The target is an FeS cluster biogenesis domain-containing protein from Lactobacillus.

Target sequence: MVKMTFSPEARDFLQKKLGNKAVLLLALNDGSNKYSLQGGTCTIGANFQFVALDQADADYQIKIDNDLGLDLYTGQAEMGFLDDSLSVGEQYGMLSLSDGSGLIDSAVGVNVYEPSKLTAEQIQNGASC

Starting nanobody, numbered sequentially along the chain: QLQLVESGGGLVQAGGSMRLSCAASGTFSVSKWGWHRQAPGKQRELVAKISSSGTTYDDSVKGRFTISRDNTKNTVYLQMNSLKVEDTAVYYCAARTSSGYHSVYWGQGTQVTVSS

This is the structural model for those sequences.
Amino acid sequence: MVKMTFSPEARDFLQKKLGNKAVLLLALNDGSNKYSLQGGTCTIGANFQFVALDQADADYQIKIDNDLGLDLYTGQAEMGFLDDSLSVGEQYGMLSLSDGSGLIDSAVGVNVYEPSKLTAEQIQNGASC
Amino acid sequence: QLQLVESGGGLVQAGGSMRLSCAASGTFSVSKWGWHRQAPGKQRELVAKISSSGTTYDDSVKGRFTISRDNTKNTVYLQMNSLKVEDTAVYYCAARTSSGYHSVYWGQGTQVTVSS
Repeated sequence: MVKMTFSPEARDFLQKKLGNKAVLLLALNDGSNKYSLQGGTCTIGANFQFVALDQADADYQIKIDNDLGLDLYTGQAEMGFLDDSLSVGEQYGMLSLSDGSGLIDSAVGVNVYEPSKLTAEQIQNGASC
Repeated sequence: QLQLVESGGGLVQAGGSMRLSCAASGTFSVSKWGWHRQAPGKQRELVAKISSSGTTYDDSVKGRFTISRDNTKNTVYLQMNSLKVEDTAVYYCAARTSSGYHSVYWGQGTQVTVSS
């Protein structure tokens, strides 16, 4: 079972951003999925993001139990980089993600998703490696 | 920056064996390795991962696949035994670094085709 805890600062930051969105994903922001806002490369790397949605996405079915009571999910690709116990902090307007093995990502974004924006395929055209 | 290069894929008969390798170049150490695969028309799925906290395998490959690493070569391996047609996919190496601003890296993938 995957669990996530949020610092008070991260909770406050996220709650300001989420509005009325019902579902939250932890997703890679690497050009590999339709929510990506950037394409990564082997030499540059990529970051995680939270994606706020109106409804669940069948491609993200791994539930993350959490201390904010959010409908929070992730996918198989994301779990390759994560242990089962996750922590989210906030500093200087940036979310950070850690697990039992240490810091994962110091620049986790928040994407309040609108379906009419660029698709992952459009972003992926810039990816290499 | 970190670059991942997979090797070892190809065509193999069902019941056969194959070993994949992935080497990382660059100045960052890898804290967690993963092997993922994507079959035609399916989502990319986690096959196996390894870190200082241990190994994890997808249920479909337990007992057949073994992930291992050589920290002196900054390389991860996937030994695949008793291969089945359903193992046919593009296999991707994945790495998480222990430092740096960007923490997640993918290889370009290597095709594994298991024929009956």

Every structure and binding effect here is computed rather than measured.

Does changing the binder's lysine 32 to tryptophan and alanine 95 to valine weaken binding?

Prediction: Yes, greatly. Lys32, in CDR1, rests against target Phe81 and Leu82 and forms a salt bridge with Asp83, while Ala95, in CDR3, grazes target Phe81. The variant cannot be placed reliably on the target. Crowding is plausible, but neither change is tested alone.

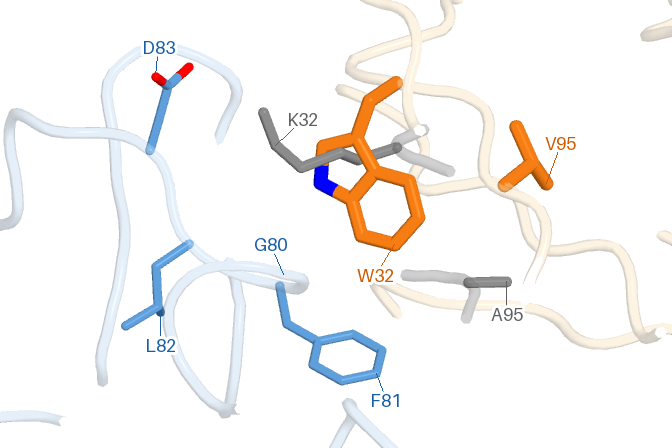
Lysine 32 to tryptophan and alanine 95 to valine near target Phe81 and Asp83, with old side chains gray, new ones orange and target residues blue. Each close-up shows one of several predicted models, with close polar atoms joined by dashes; some don't hold up in repeat predictions, and the text doesn't count them.

What affinity change should we expect from lysine 32 to methionine?

Prediction: An increase. Met32 gives up the salt bridge but lies against target Phe81, Leu82 and Asp83. This largely hydrophobic patch may prefer a flexible, uncharged neighbour. The variant becomes the running best.

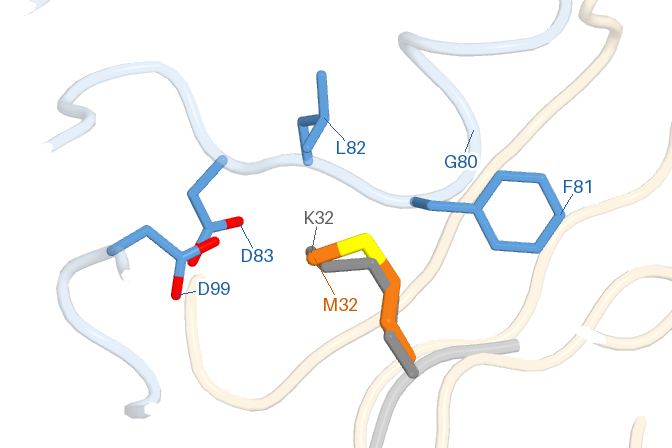
Lysine 32 to methionine beside target Phe81, Leu82 and Asp83.

Is it favourable to change arginine 96 to tyrosine and tyrosine 101 to threonine?

Prediction: No, highly unfavourable. In CDR3, Arg96 pairs with target Asp99, hydrogen-bonds to the Phe81 backbone and touches Phe81 and Ile104. Binder Tyr101 only brushes target Asn47 and Ser106. No dependable bound arrangement emerges, and the arginine has more to lose.

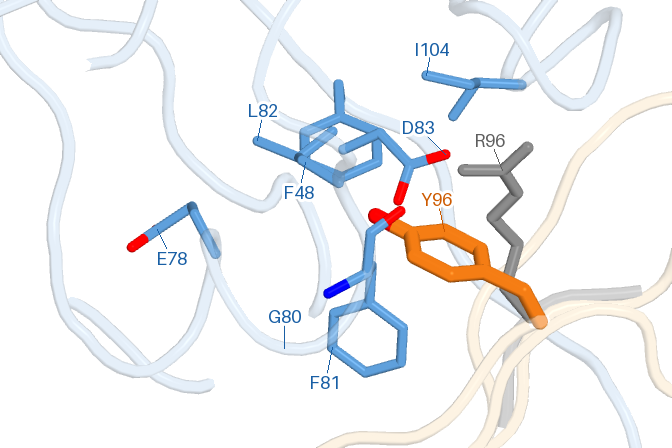
Arginine 96 to tyrosine near target Phe81 and Ile104, with the variant laid onto the earlier design's pose.

Would valine 104 to glycine make binding worse or better?

Prediction: Worse. Val104, in CDR3, nestles among target Leu28, Ala46, Phe48 and Phe81. Glycine keeps the backbone hydrogen bond to Ala46 but has no side chain, presumably leaving this hydrophobic pocket empty.

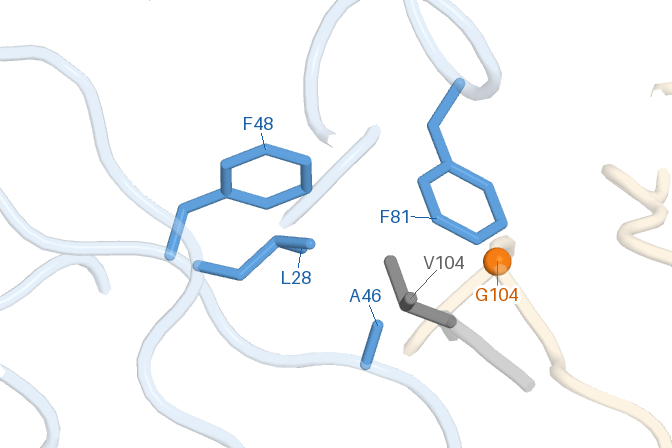
Valine 104 to glycine among target Leu28, Ala46, Phe48 and Phe81.

Does serine 51 to alanine give us a weaker binder?

Prediction: Yes, weaker. Ser51, in CDR2, only skims target Asp83, and alanine makes no lasting contact. However, binder Ser53 also loses its hydrogen bond to Asp83, and Met32 leaves target Leu82 and Asp83, so the hydroxyl may help organise its surroundings.

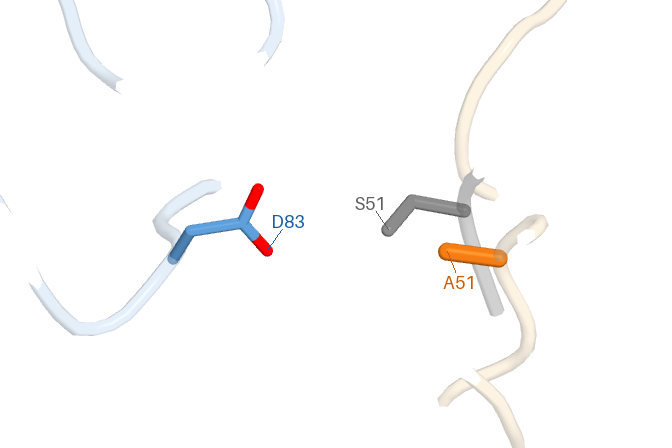
Serine 51 to alanine beside target Asp83.

What is the expected effect on affinity of arginine 96 to tyrosine alone?

Prediction: A large decrease. Again the variant finds no convincing position, so this change suffices without the one at 101. Tyrosine cannot replace the salt bridge to target Asp99, which suggests that the arginine is an anchor.

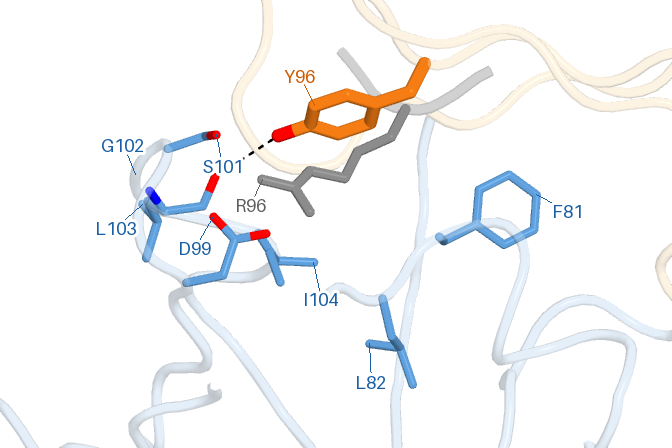
Arginine 96 to tyrosine near target Phe81, Asp99 and Ile104.

Would you call lysine 49 to leucine a favourable change?

Prediction: No, strongly unfavourable. Lys49, in CDR2, hydrogen-bonds to the backbone of target Met79 and Leu82. Leucine still touches target Gly80, but its side chain cannot donate hydrogen bonds, which the carbonyls at this helix end probably need.

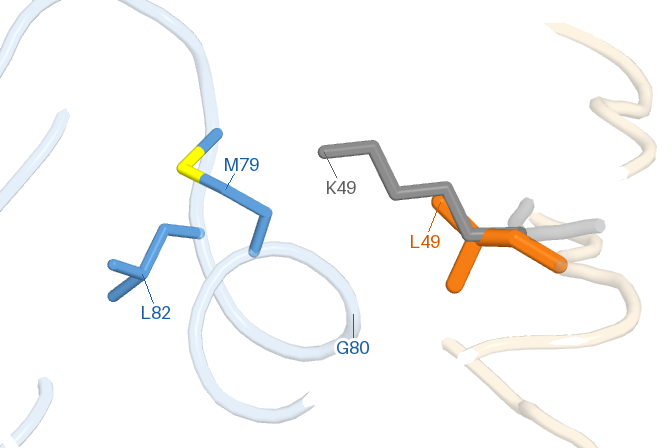
Lysine 49 to leucine beside target Met79, Gly80 and Leu82.

Suppose we change methionine 32 to phenylalanine: is binding worse or better?

Prediction: Neither. The ring keeps methionine's partners and reaches target Ser101, while binder Leu46 and Trp106 lose some contacts. Gains and losses may cancel, and the running best keeps methionine.

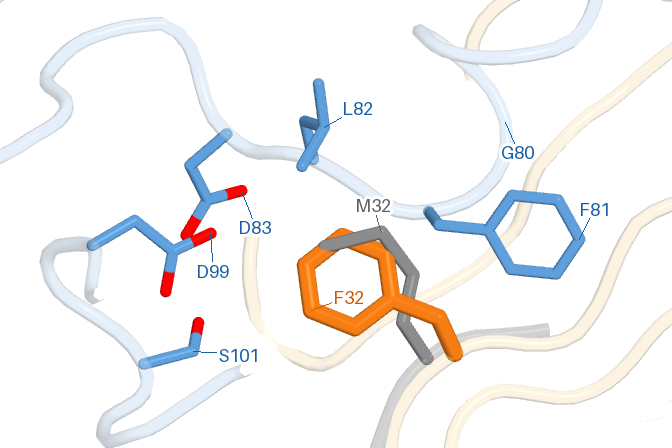
Methionine 32 to phenylalanine near target Phe81, Leu82, Asp83 and Ser101.

Do threonine 56 to lysine and histidine 102 to arginine weaken binding?

Prediction: No, they strengthen it. In CDR2, Thr56 has no stable partner, whereas Lys56 forms a salt bridge with target Asp84. In CDR3, His102 hydrogen-bonds to target Asn47 and the Gly45 backbone. The longer arginine bonds to target Gln38 and the backbones of Gly39 and Gly45, and lies along Ile44 to Ala46. Either change could carry the gain, and both join Met32 in the running best.

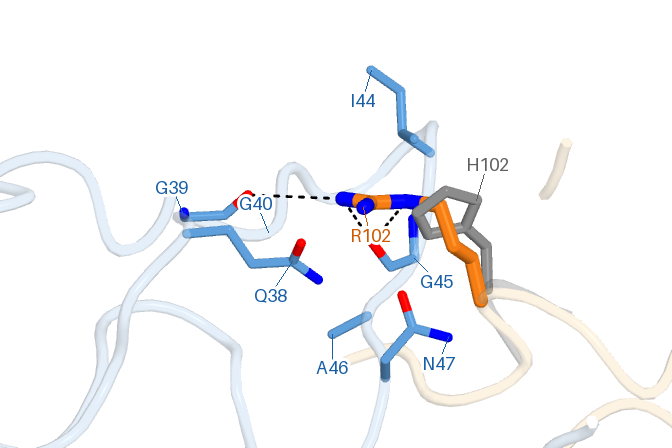
Histidine 102 to arginine near target Gln38, Gly39, Gly45 and Asn47.

How should affinity respond to arginine 102 to tyrosine with valine 104 to proline?

Prediction: With a large decrease. Tyr102 loses arginine's hydrogen bonds and scarcely reaches target Asn47. Pro104 occupies the hydrophobic pocket but, lacking an amide hydrogen, loses the backbone bond to target Ala46. Both losses could matter.

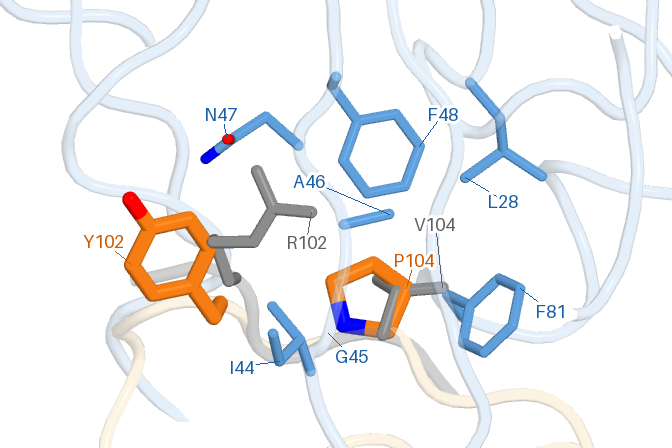
Arginine 102 to tyrosine and valine 104 to proline near target Ala46, Asn47 and Phe48.

Is phenylalanine 28 to leucine, together with valine 104 to alanine, favourable?

Prediction: Neutral, so the running best stands. Neither residue at binder position 28 engages the target steadily. Ala104 retains the backbone bond to target Ala46 and, unlike glycine, still touches Phe48 and Phe81. A methyl group may be enough here.

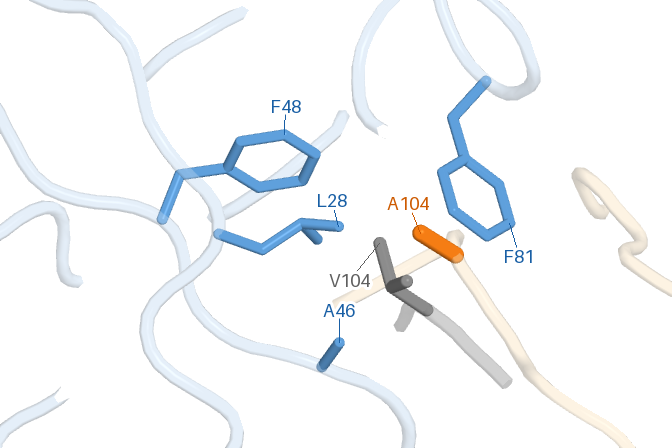
Valine 104 to alanine among target Ala46, Phe48 and Phe81.

Would the binder fare worse or better with serine 51 to lysine?

Prediction: Worse. In the running best, Ser51 hydrogen-bonds to target Asp83. Lysine makes this a salt bridge, but binder Met32 loses contact with target Leu82 and Asp83, as it does with alanine at 51. The site seems to suit a side chain both small and polar.

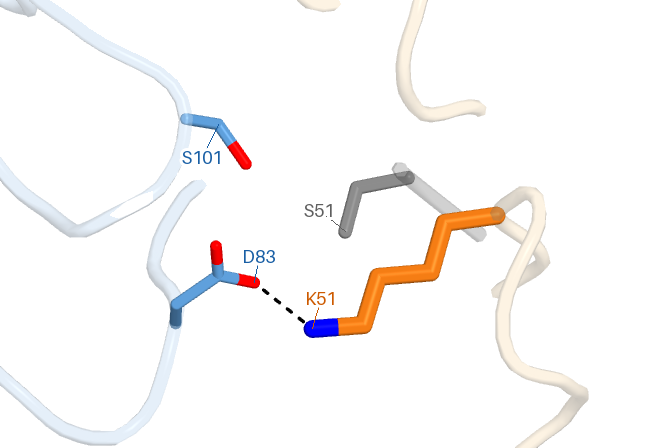
Serine 51 to lysine near target Asp83 and Ser101.

Is binding weaker after changing threonine 55 to proline and valine 104 to alanine?

Prediction: Not weaker, just about equivalent. Binder position 55 has no steady target contact before or after, and Ala104 again keeps its bond to target Ala46 and its contact with Phe48 and Phe81. Neither change is carried forward.

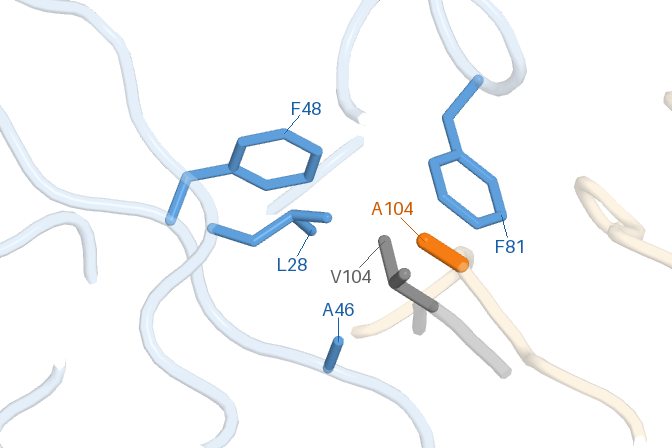
Valine 104 to alanine near target Leu28, Ala46, Phe48 and Phe81.

What happens to affinity with tyrosine 101 to phenylalanine and valine 104 to threonine?

Prediction: It falls steeply. Binder position 101 trades contact with target Ala107 for backbone hydrogen bonds to Ser106. Thr104 adds a hydrogen bond to target Ala46 but brings a hydroxyl beside Phe48 and Phe81. Burying that polar group may be costly, though the contacts do not clearly explain the fall and neither change is isolated.

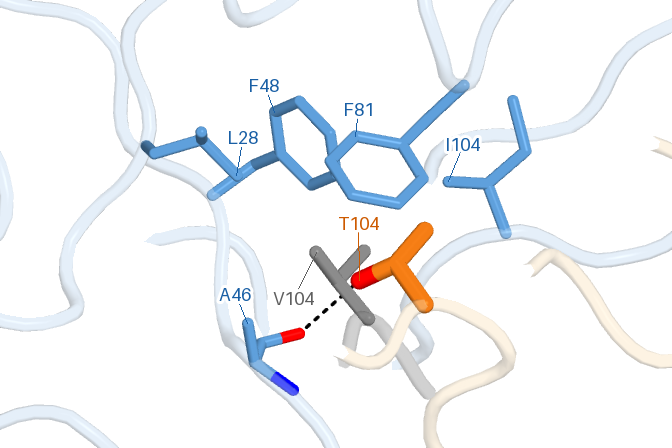
Valine 104 to threonine among target Ala46, Phe48 and Phe81.

Could you say whether methionine 32 to tyrosine with arginine 102 to tyrosine favours binding?

Prediction: No, the pair is very unfavourable. Tyr32 stays against target Phe81 and Leu82 and hydrogen-bonds to the Leu82 backbone, but leaves Asp83. Binder Tyr102 touches target Gly45 and Ala46 without arginine's hydrogen bonds. Both variants containing Tyr102 fare badly, which casts suspicion on it without proving it responsible.

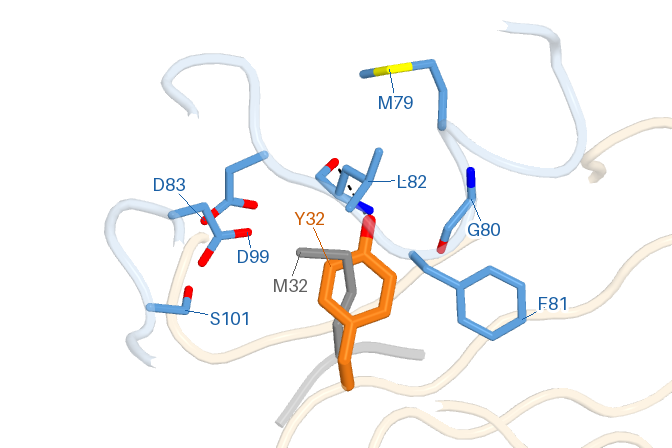
Methionine 32 to tyrosine beside target Phe81, Leu82 and Asp83.

Hypothetically, would lysine 56 to glutamine and arginine 102 to leucine make binding worse or better?

Prediction: Neither, and the running best is kept. Gln56 holds target Asp84 through a hydrogen bond in place of the salt bridge. Leu102 loses arginine's hydrogen bonds but rests against target Gly45 and Ala46. Neither positive charge appears essential, so any trouble with tyrosine at 102 may lie in its shape.

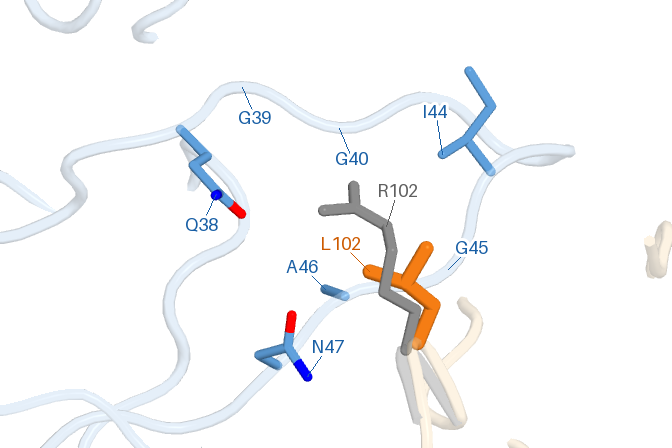
Arginine 102 to leucine near target Gln38, Gly45 and Ala46.

The best design overall combines lysine 32 to methionine, threonine 56 to lysine and histidine 102 to arginine. It is predicted to bind far better than the start, with a confidently modelled interface.

Final sequence: QLQLVESGGGLVQAGGSMRLSCAASGTFSVSMWGWHRQAPGKQRELVAKISSSGTKYDDSVKGRFTISRDNTKNTVYLQMNSLKVEDTAVYYCAARTSSGYRSVYWGQGTQVTVSS

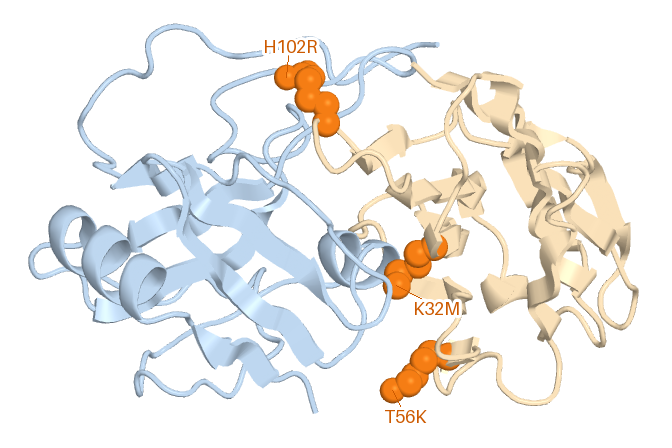
The final complex, with the target pale blue, the binder pale orange and side chains that differ from the start as orange spheres.

So what does this target want from a binder? The predictions favour hydrophobic cover around target Phe81: methionine or phenylalanine at binder position 32 and valine or alanine at 104, alongside the unchanged framework Trp106. They also favour keeping binder Arg96 for target Asp99, Lys49 for the target backbone at Met79 and Leu82, and the small Ser51 for target Asp83. There is more freedom at binder positions 56 and 102, where lysine with arginine and glutamine with leucine do about equally well.

The predictions argue against tyrosine at 96, leucine at 49, alanine or lysine at 51, and glycine at 104. Tryptophan or tyrosine at 32, tyrosine at 102, and proline or threonine at 104 also look risky, though that evidence comes only from paired changes.